Biochemist: The target is a DUF302 domain-containing protein from Quatrionicoccus australiensis: MRRLLLSLICLLNTALVQADDWVSRQQVTGSFADAKEAVVMAIENRGLVINYTSHIADMLARTGADIGAGRKIFAEAEIIEFCSAGLSRKMMELDPHNIVMCPFALSIYTLPGEAGKVWLSYRRPQGKAAALVDKLLADVVAEAVR

The starting minibinder is: SPEERRAIRRAQSRVVSPLVKEIARVYDPDADKYGFGDFEPNTPEIRRLLERKRRIVAAFDALFDALDA

Predicted complex (target, then binder):
Amino acid sequence: MRRLLLSLICLLNTALVQADDWVSRQQVTGSFADAKEAVVMAIENRGLVINYTSHIADMLARTGADIGAGRKIFAEAEIIEFCSAGLSRKMMELDPHNIVMCPFALSIYTLPGEAGKVWLSYRRPQGKAAALVDKLLADVVAEAVR
Amino acid sequence: SPEERRAIRRAQSRVVSPLVKEIARVYDPDADKYGFGDFEPNTPEIRRLLERKRRIVAAFDALFDALDA
């Protein structure tokens, strides 16, 4: 019994270092605007503030012509960055090097040829304090897709 | 339908967002500015407001659960 539990813990730790463990990605049916609105509401419903929104599809479109890149990567793509002062304080009081997990970020994007489909993704944080951030990001996404 | 779910999310935000701003204002004068988000239930007023938020969120969760059934 005890040896099986230790083996399961080792297997779980090994699984956590697999490439898919570092990202959460899911697809929803709808428009980019509706998905973004849902994400923004889920963040704001938690008393959080959006600090910055990266317009990465616009950036790639503007610079693509300069380097002769003809392929459109995204139809629409934005990265929403936000913080939690309470959670950030807890994490950095445990270890100030946990600053590397800030800001928290959610990516919302649509791909050419996937009409009516929107992707939501984020990097899953790693480390001792990571469970708190992972839960927050998962809860924001879960609320946004309901 | 996606339209129904969007309408419910908007209704939830209309009720919850002002309540969260009230909680933040009572909790810390700078909480709105920096997005505190993780409110400790450290006074009777904060506990009361957090319980009100919990009950409202639970009601919206039950509505979504009913739509999924």

Structural biologist: All structures and binding changes here come from a computer model's assessment of each variant, not from measurement.

Biochemist: What does F64T + D65P do in the binder's third helix?

Structural biologist: F64 rests against target R146, and D65 forms a salt bridge with it. The modelled interface deteriorates sharply. Neither replacement keeps a steady contact, and proline may also disturb the helix.

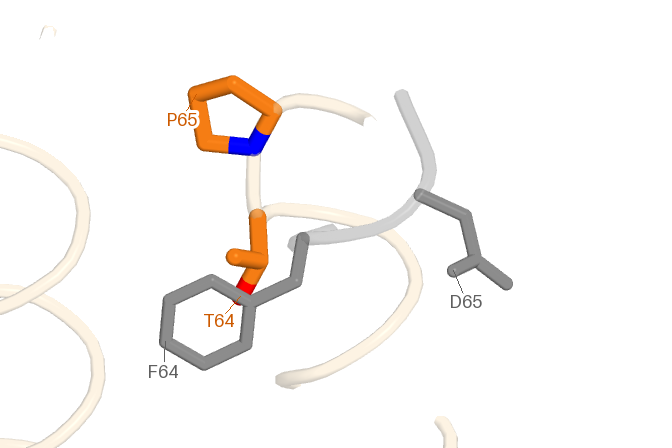
F64T + D65P, with the old binder overlaid on the new pose, old side chains gray and new ones orange; target residues, blue in close-ups, are too distant to appear. Throughout, dashed lines are the polar contacts of just the one model drawn; a bond that most other predictions lack is treated as absent in the text.

Biochemist: And V20L + D61V?

Structural biologist: V20, in helix 1, touches target G47, while D61, in helix 3, pairs with target R146. This mutant ranks far worse. Leucine spreads over target N45, R46 and G47, and valine still touches R146, but the added packing probably cannot replace the salt bridge.

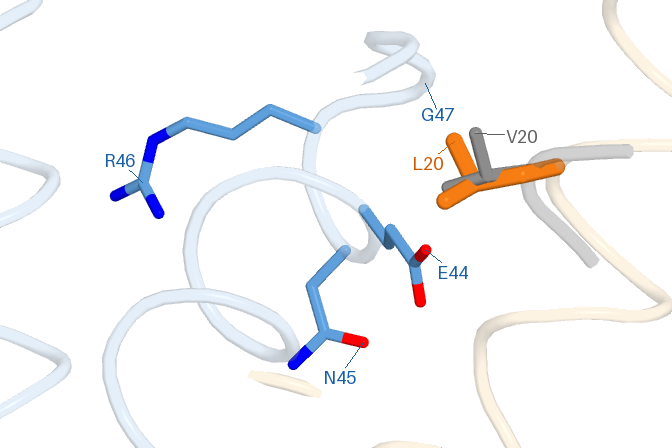
V20L beside target E44, N45, R46 and G47.

Biochemist: What about R9M + F64N?

Structural biologist: R9, in helix 1, lies against target A38 and hydrogen-bonds to the backbone of target R146, the residue F64 touches. Predicted binding is much weaker. Methionine reaches target A38, M41 and A144, and asparagine stays against R146. Losing the hydrogen bond or the aromatic ring could be responsible.

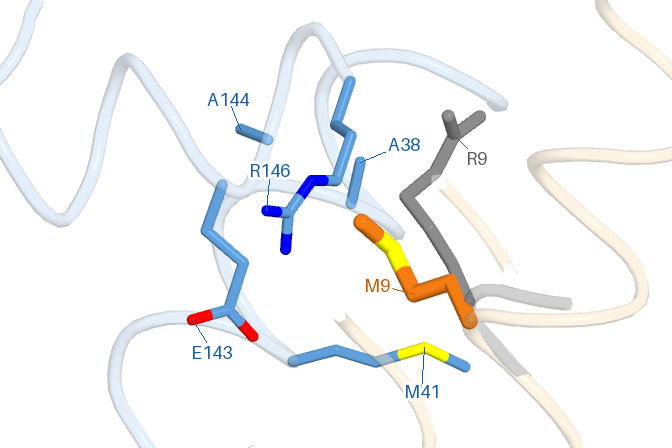
R9M among target A38, M41, A144 and R146.

Biochemist: How does D32E + F36W + V57D fare?

Structural biologist: The backbone of binder loop residue F36 hydrogen-bonds to target G47, S84, A85 and G86. D32, in helix 2, grazes target V49, and V57, in helix 3, has no steady contact. The modelled interface improves, and this becomes the parent sequence.

Tryptophan keeps the G47 bond and settles against that glycine, whose exposed backbone can suit a flat ring. Binder D38 trades its salt bridge to target K90 for a hydrogen bond to S84, and binder F39 meets A85. E32 and D57 add no contacts, so the loop's new fit is the likeliest cause, though no mutation is isolated.

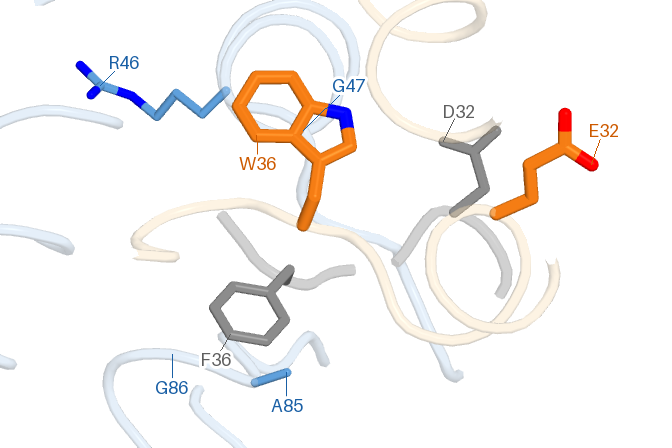
F36W + D32E with target R46, G47, A85 and G86.

Biochemist: On that parent, what does R9L + V20D do?

Structural biologist: R9 still contacts target A38 and R146, while V20 now sits against target N45. The mutant scores far below the parent. The model cannot place it reliably, so there are no contacts to explain why.

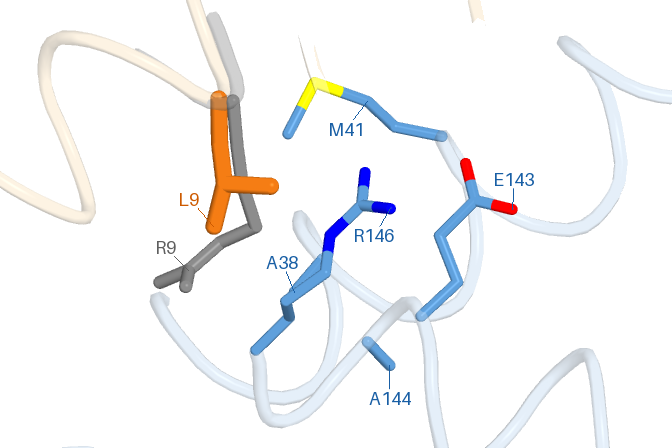
R9L overlaid on the parent's pose, near target A38, M41 and R146.

Biochemist: And R5E + Q12E, in helix 1?

Structural biologist: R5 leans on target R146, and Q12 hydrogen-bonds to it. The pair is predicted to be strongly deleterious. E5 has no steady contact, while E12 forms a salt bridge with R146 but approaches target E143. That repulsion may hurt, as may binder R10 losing its salt bridge to target E37.

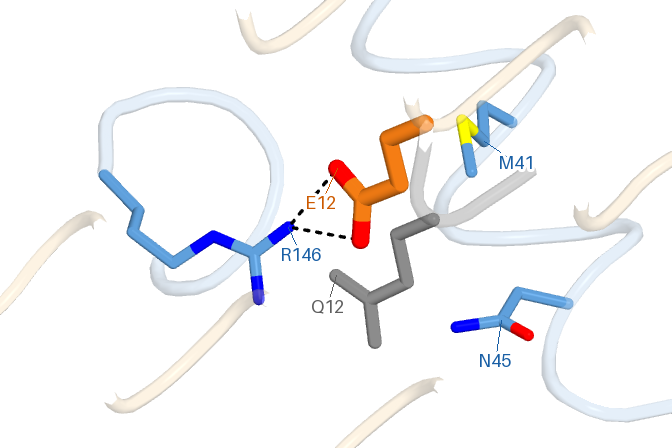
Q12E with target M41, N45 and R146.

Biochemist: What happens with V16I + V20G + E40Q?

Structural biologist: Both valines touch target N45, and E40, in the binder's loop, pairs with target K90. The ranking is much worse. Isoleucine keeps N45, glycine hardly reaches it, and the salt bridge disappears. The binder shifts and its W36 leaves target G47, perhaps because two supports go at once.

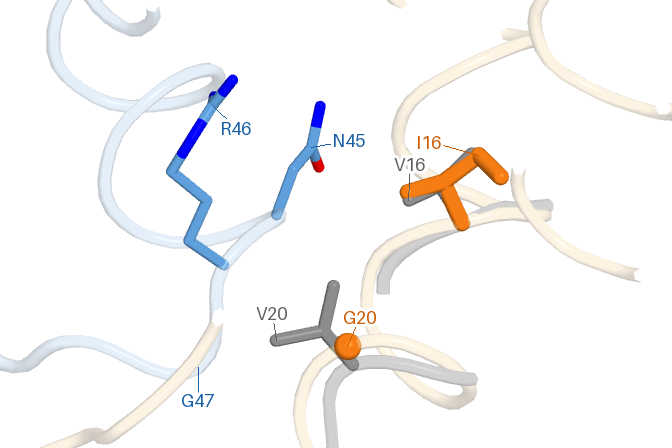
V20G + V16I near target N45, R46 and G47, with the old binder overlaid on the new pose.

Biochemist: How about R5K + K33F?

Structural biologist: R5 contacts target R146, and K33, in helix 2, brushes target V49. This mutant is predicted to bind far more weakly. Phenylalanine gains nothing, lysine only skims R146, and binder Q12 loses its bond there. A looser hold on R146 is plausible, although binder D65 regains its salt bridge.

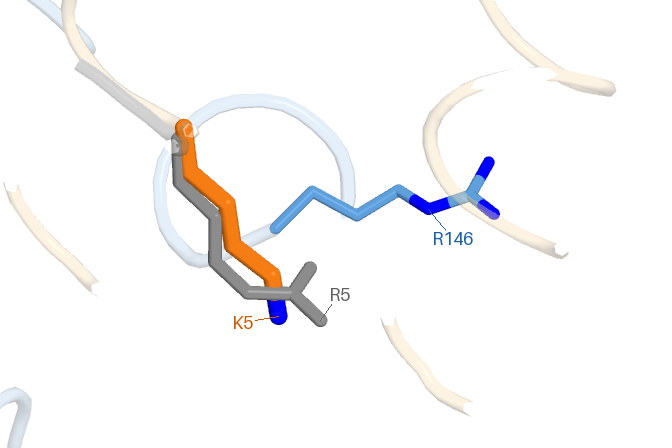
R5K beside target R146.

Biochemist: And W36R + K53E + F64Q?

Structural biologist: W36 sits on target G47, K53 in helix 3 hydrogen-bonds to the backbone of target N45, and F64 touches target R146. The mutant ranks far below the parent, with no dependable pose. Glutamate cannot donate lysine's hydrogen bond, but any of the three mutations could matter.

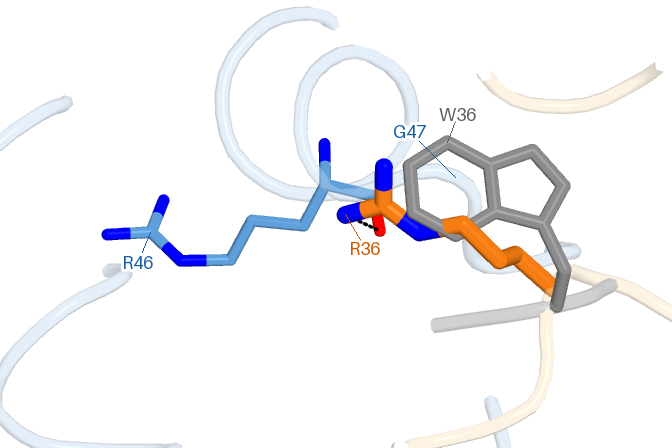
W36R with target R46 and G47.

Biochemist: What does R10S + G37K do?

Structural biologist: R10, in helix 1, pairs with target E37, and the backbone of binder loop residue G37 bonds to target G47 and S84. The modelled interface deteriorates greatly. Serine merely grazes target M41, and lysine target G86. The salt bridge is gone, and the loop may need glycine to approach closely.

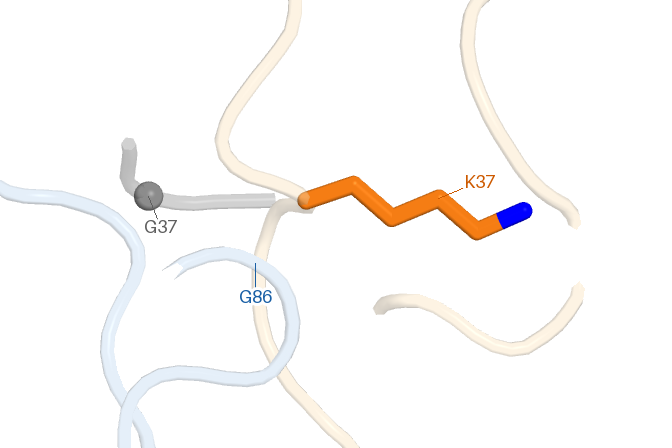
G37K near target G86, with the old binder overlaid on the new pose.

Biochemist: What about D38E + F39Y + F64L?

Structural biologist: D38 bonds to target S84 and touches L87, F39 covers target A85 and G86, and F64 meets target R146. This one ranks worse. Glutamate and tyrosine preserve the loop's packing, but the S84 bond is lost and leucine has no steady contact. Either loss might account for it.

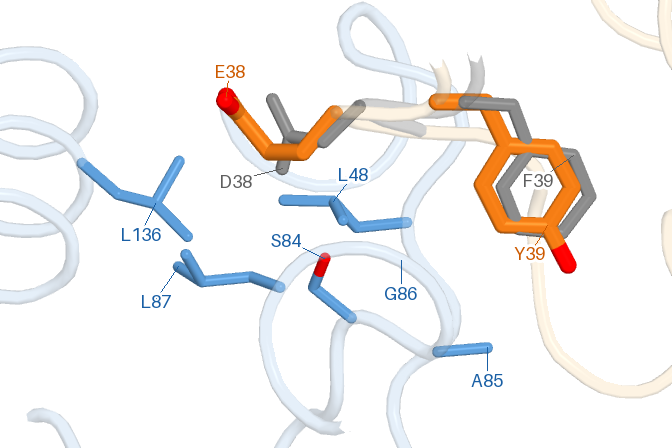
D38E + F39Y beside target S84, A85, G86 and L87.

Biochemist: And Q12N + Y34F + W36F?

Structural biologist: Q12 bonds to target R146, Y34 in helix 2 skims target V49, and W36 lies on target G47. Together the mutations are predicted to be highly deleterious. F36 keeps the G47 contacts and F34 stays peripheral. Asparagine seems too short for R146, and binder D38 loses target S84 and L87, which may add to the cost.

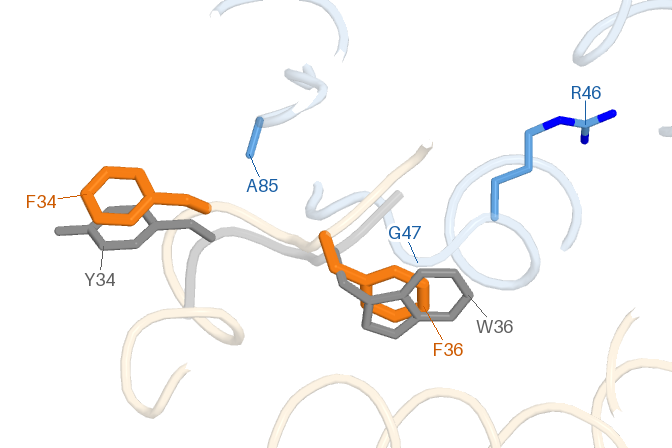
W36F + Y34F with target R46, G47 and A85.

Biochemist: How does R9I + G35P + D61R come out?

Structural biologist: R9 and D61 both hold target R146, while G35, in the loop, lightly touches target G47, V49 and A85. It scores far below the parent. Isoleucine meets target M41 and proline V49, but the pose moves and binder W36 leaves G47. R61 has no steady partner, possibly because R146 repels it.

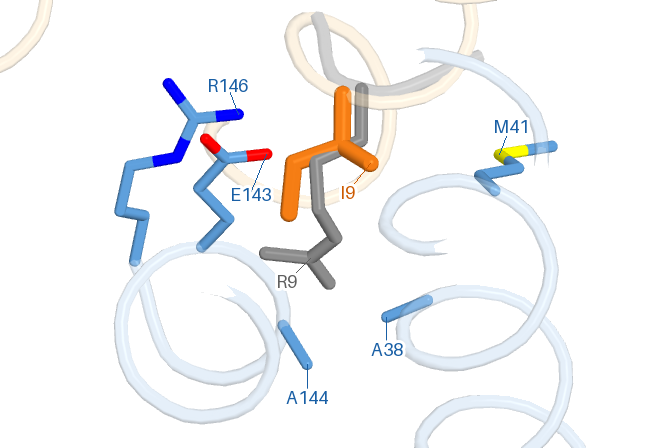
R9I among target A38, M41, E143 and R146.

Biochemist: What of R10K + K33M + W36L?

Structural biologist: R10 pairs with target E37, K33 brushes target V49, and W36 rests on target G47. Binding is predicted to be much weaker. Lysine keeps the salt bridge, methionine has no steady contact, and leucine scarcely reaches target R46. The binder shifts and its loop loses the bonds to G47, suggesting that an aromatic ring helps seat it.

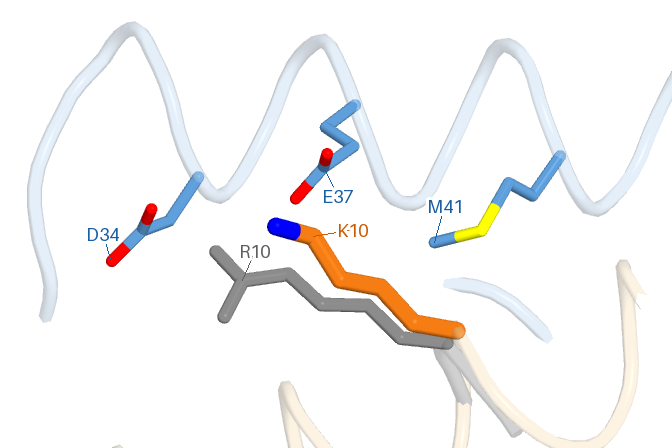
R10K with target D34, E37 and M41.

Biochemist: And V20L + G37L + K53D?

Structural biologist: V20 and K53 contact target N45, and G37 bonds to target G47 and S84. The mutant ranks far worse. Its placement is too uncertain to read contacts from, though the result fits a preference for glycine at binder position 37.

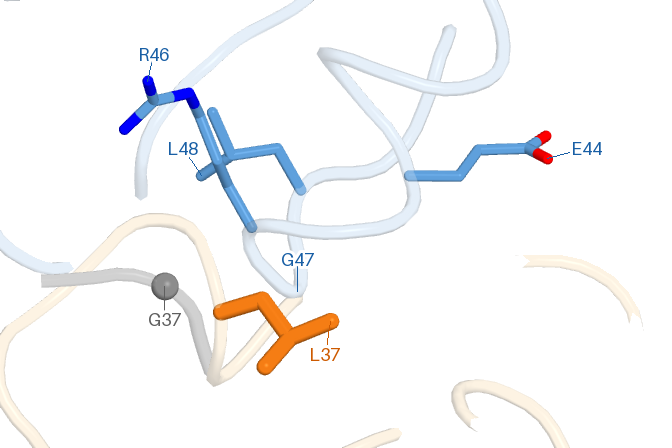
G37L overlaid on the parent's pose, near target E44, R46, G47 and L48.

Biochemist: What happens with R6K + E40D?

Structural biologist: R6, in helix 1, forms a salt bridge with target D34, as E40 does with target K90. The modelled interface deteriorates. Lysine retains its pairing, but aspartate does not, probably for lack of reach. Binder D38 also slips off target L87.

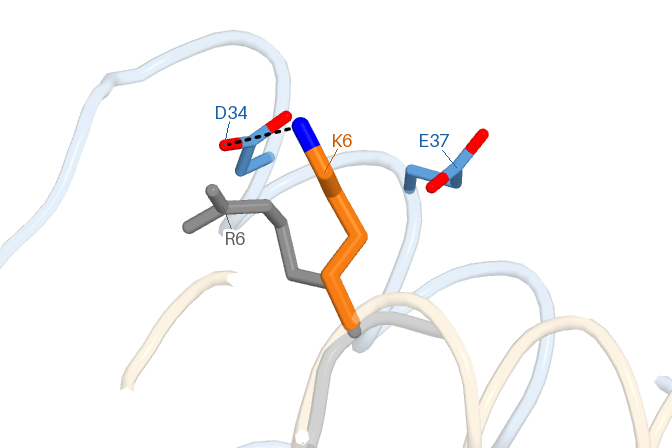
R6K beside target D34 and E37.

Biochemist: How about R6H + R9H?

Structural biologist: R6 pairs with target D34, while R9 contacts target A38 and the R146 backbone. The mutations are predicted to be beneficial, and both are kept. H6 lies against target D34, E37 and A38, hydrogen-bonding to E37. H9 fits against target A38, M41 and E143, hydrogen-bonding to E143. Binder S13 gains a bond to target N45, and binder W36 reaches target R46. Histidine may suit this surface by combining compact packing with hydrogen bonding, which the methionine, leucine and isoleucine side chains at position 9 cannot match.

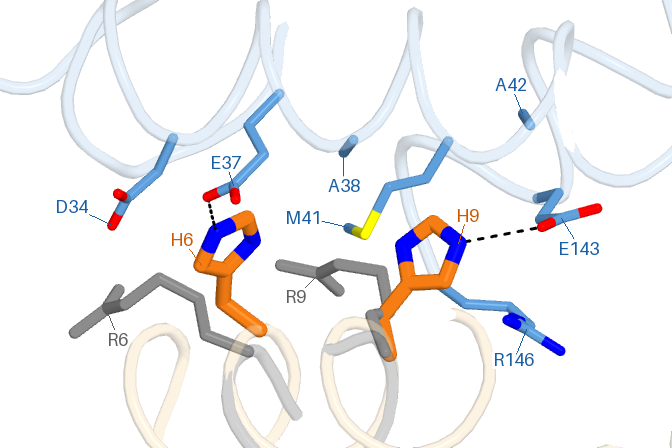
R6H + R9H among target D34, E37, A38, M41 and E143.

Biochemist: Which design ranks best overall?

Structural biologist: The one carrying R6H + R9H + D32E + F36W + V57D ranks far above the start, with a confidently predicted interface: SPEERHAIHRAQSRVVSPLVKEIARVYDPDAEKYGWGDFEPNTPEIRRLLERKRRIDAAFDALFDALDA

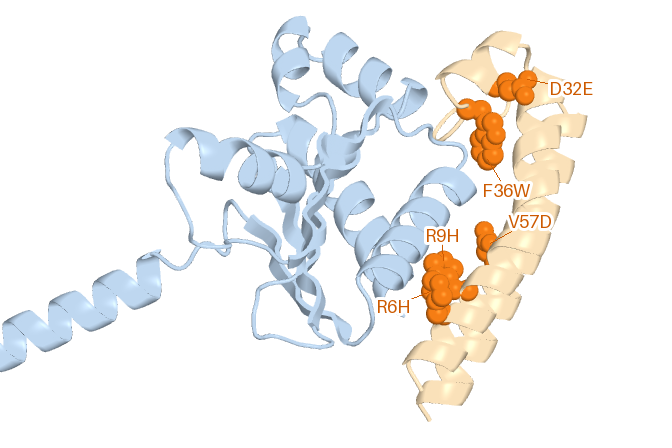
The final complex, with the target pale blue, the binder pale orange and side chains that differ from the start as orange spheres.

Biochemist: So what does this target want from a binder?

Structural biologist: Every mutant combines mutations, so individual preferences are inferences. In helix 1, the predictions favor histidines at 6 and 9 to bond with target E37 and E143, R10 to pair with E37, and valines at 16 and 20 against target N45, whose backbone binder K53 also holds. Binder R5, Q12, acidic D61 and aromatic F64 surround target R146.

In the binder's loop, they favor tryptophan at 36 and glycine at 37 against target G47, aspartate at 38 for target S84, an aromatic ring at 39 over target A85 and G86, and glutamate at 40 to reach target K90. They disfavor purely hydrophobic residues at 9, charge reversals at 5, 53 and 61, bulk at 37, and shorter side chains at 12 and 40.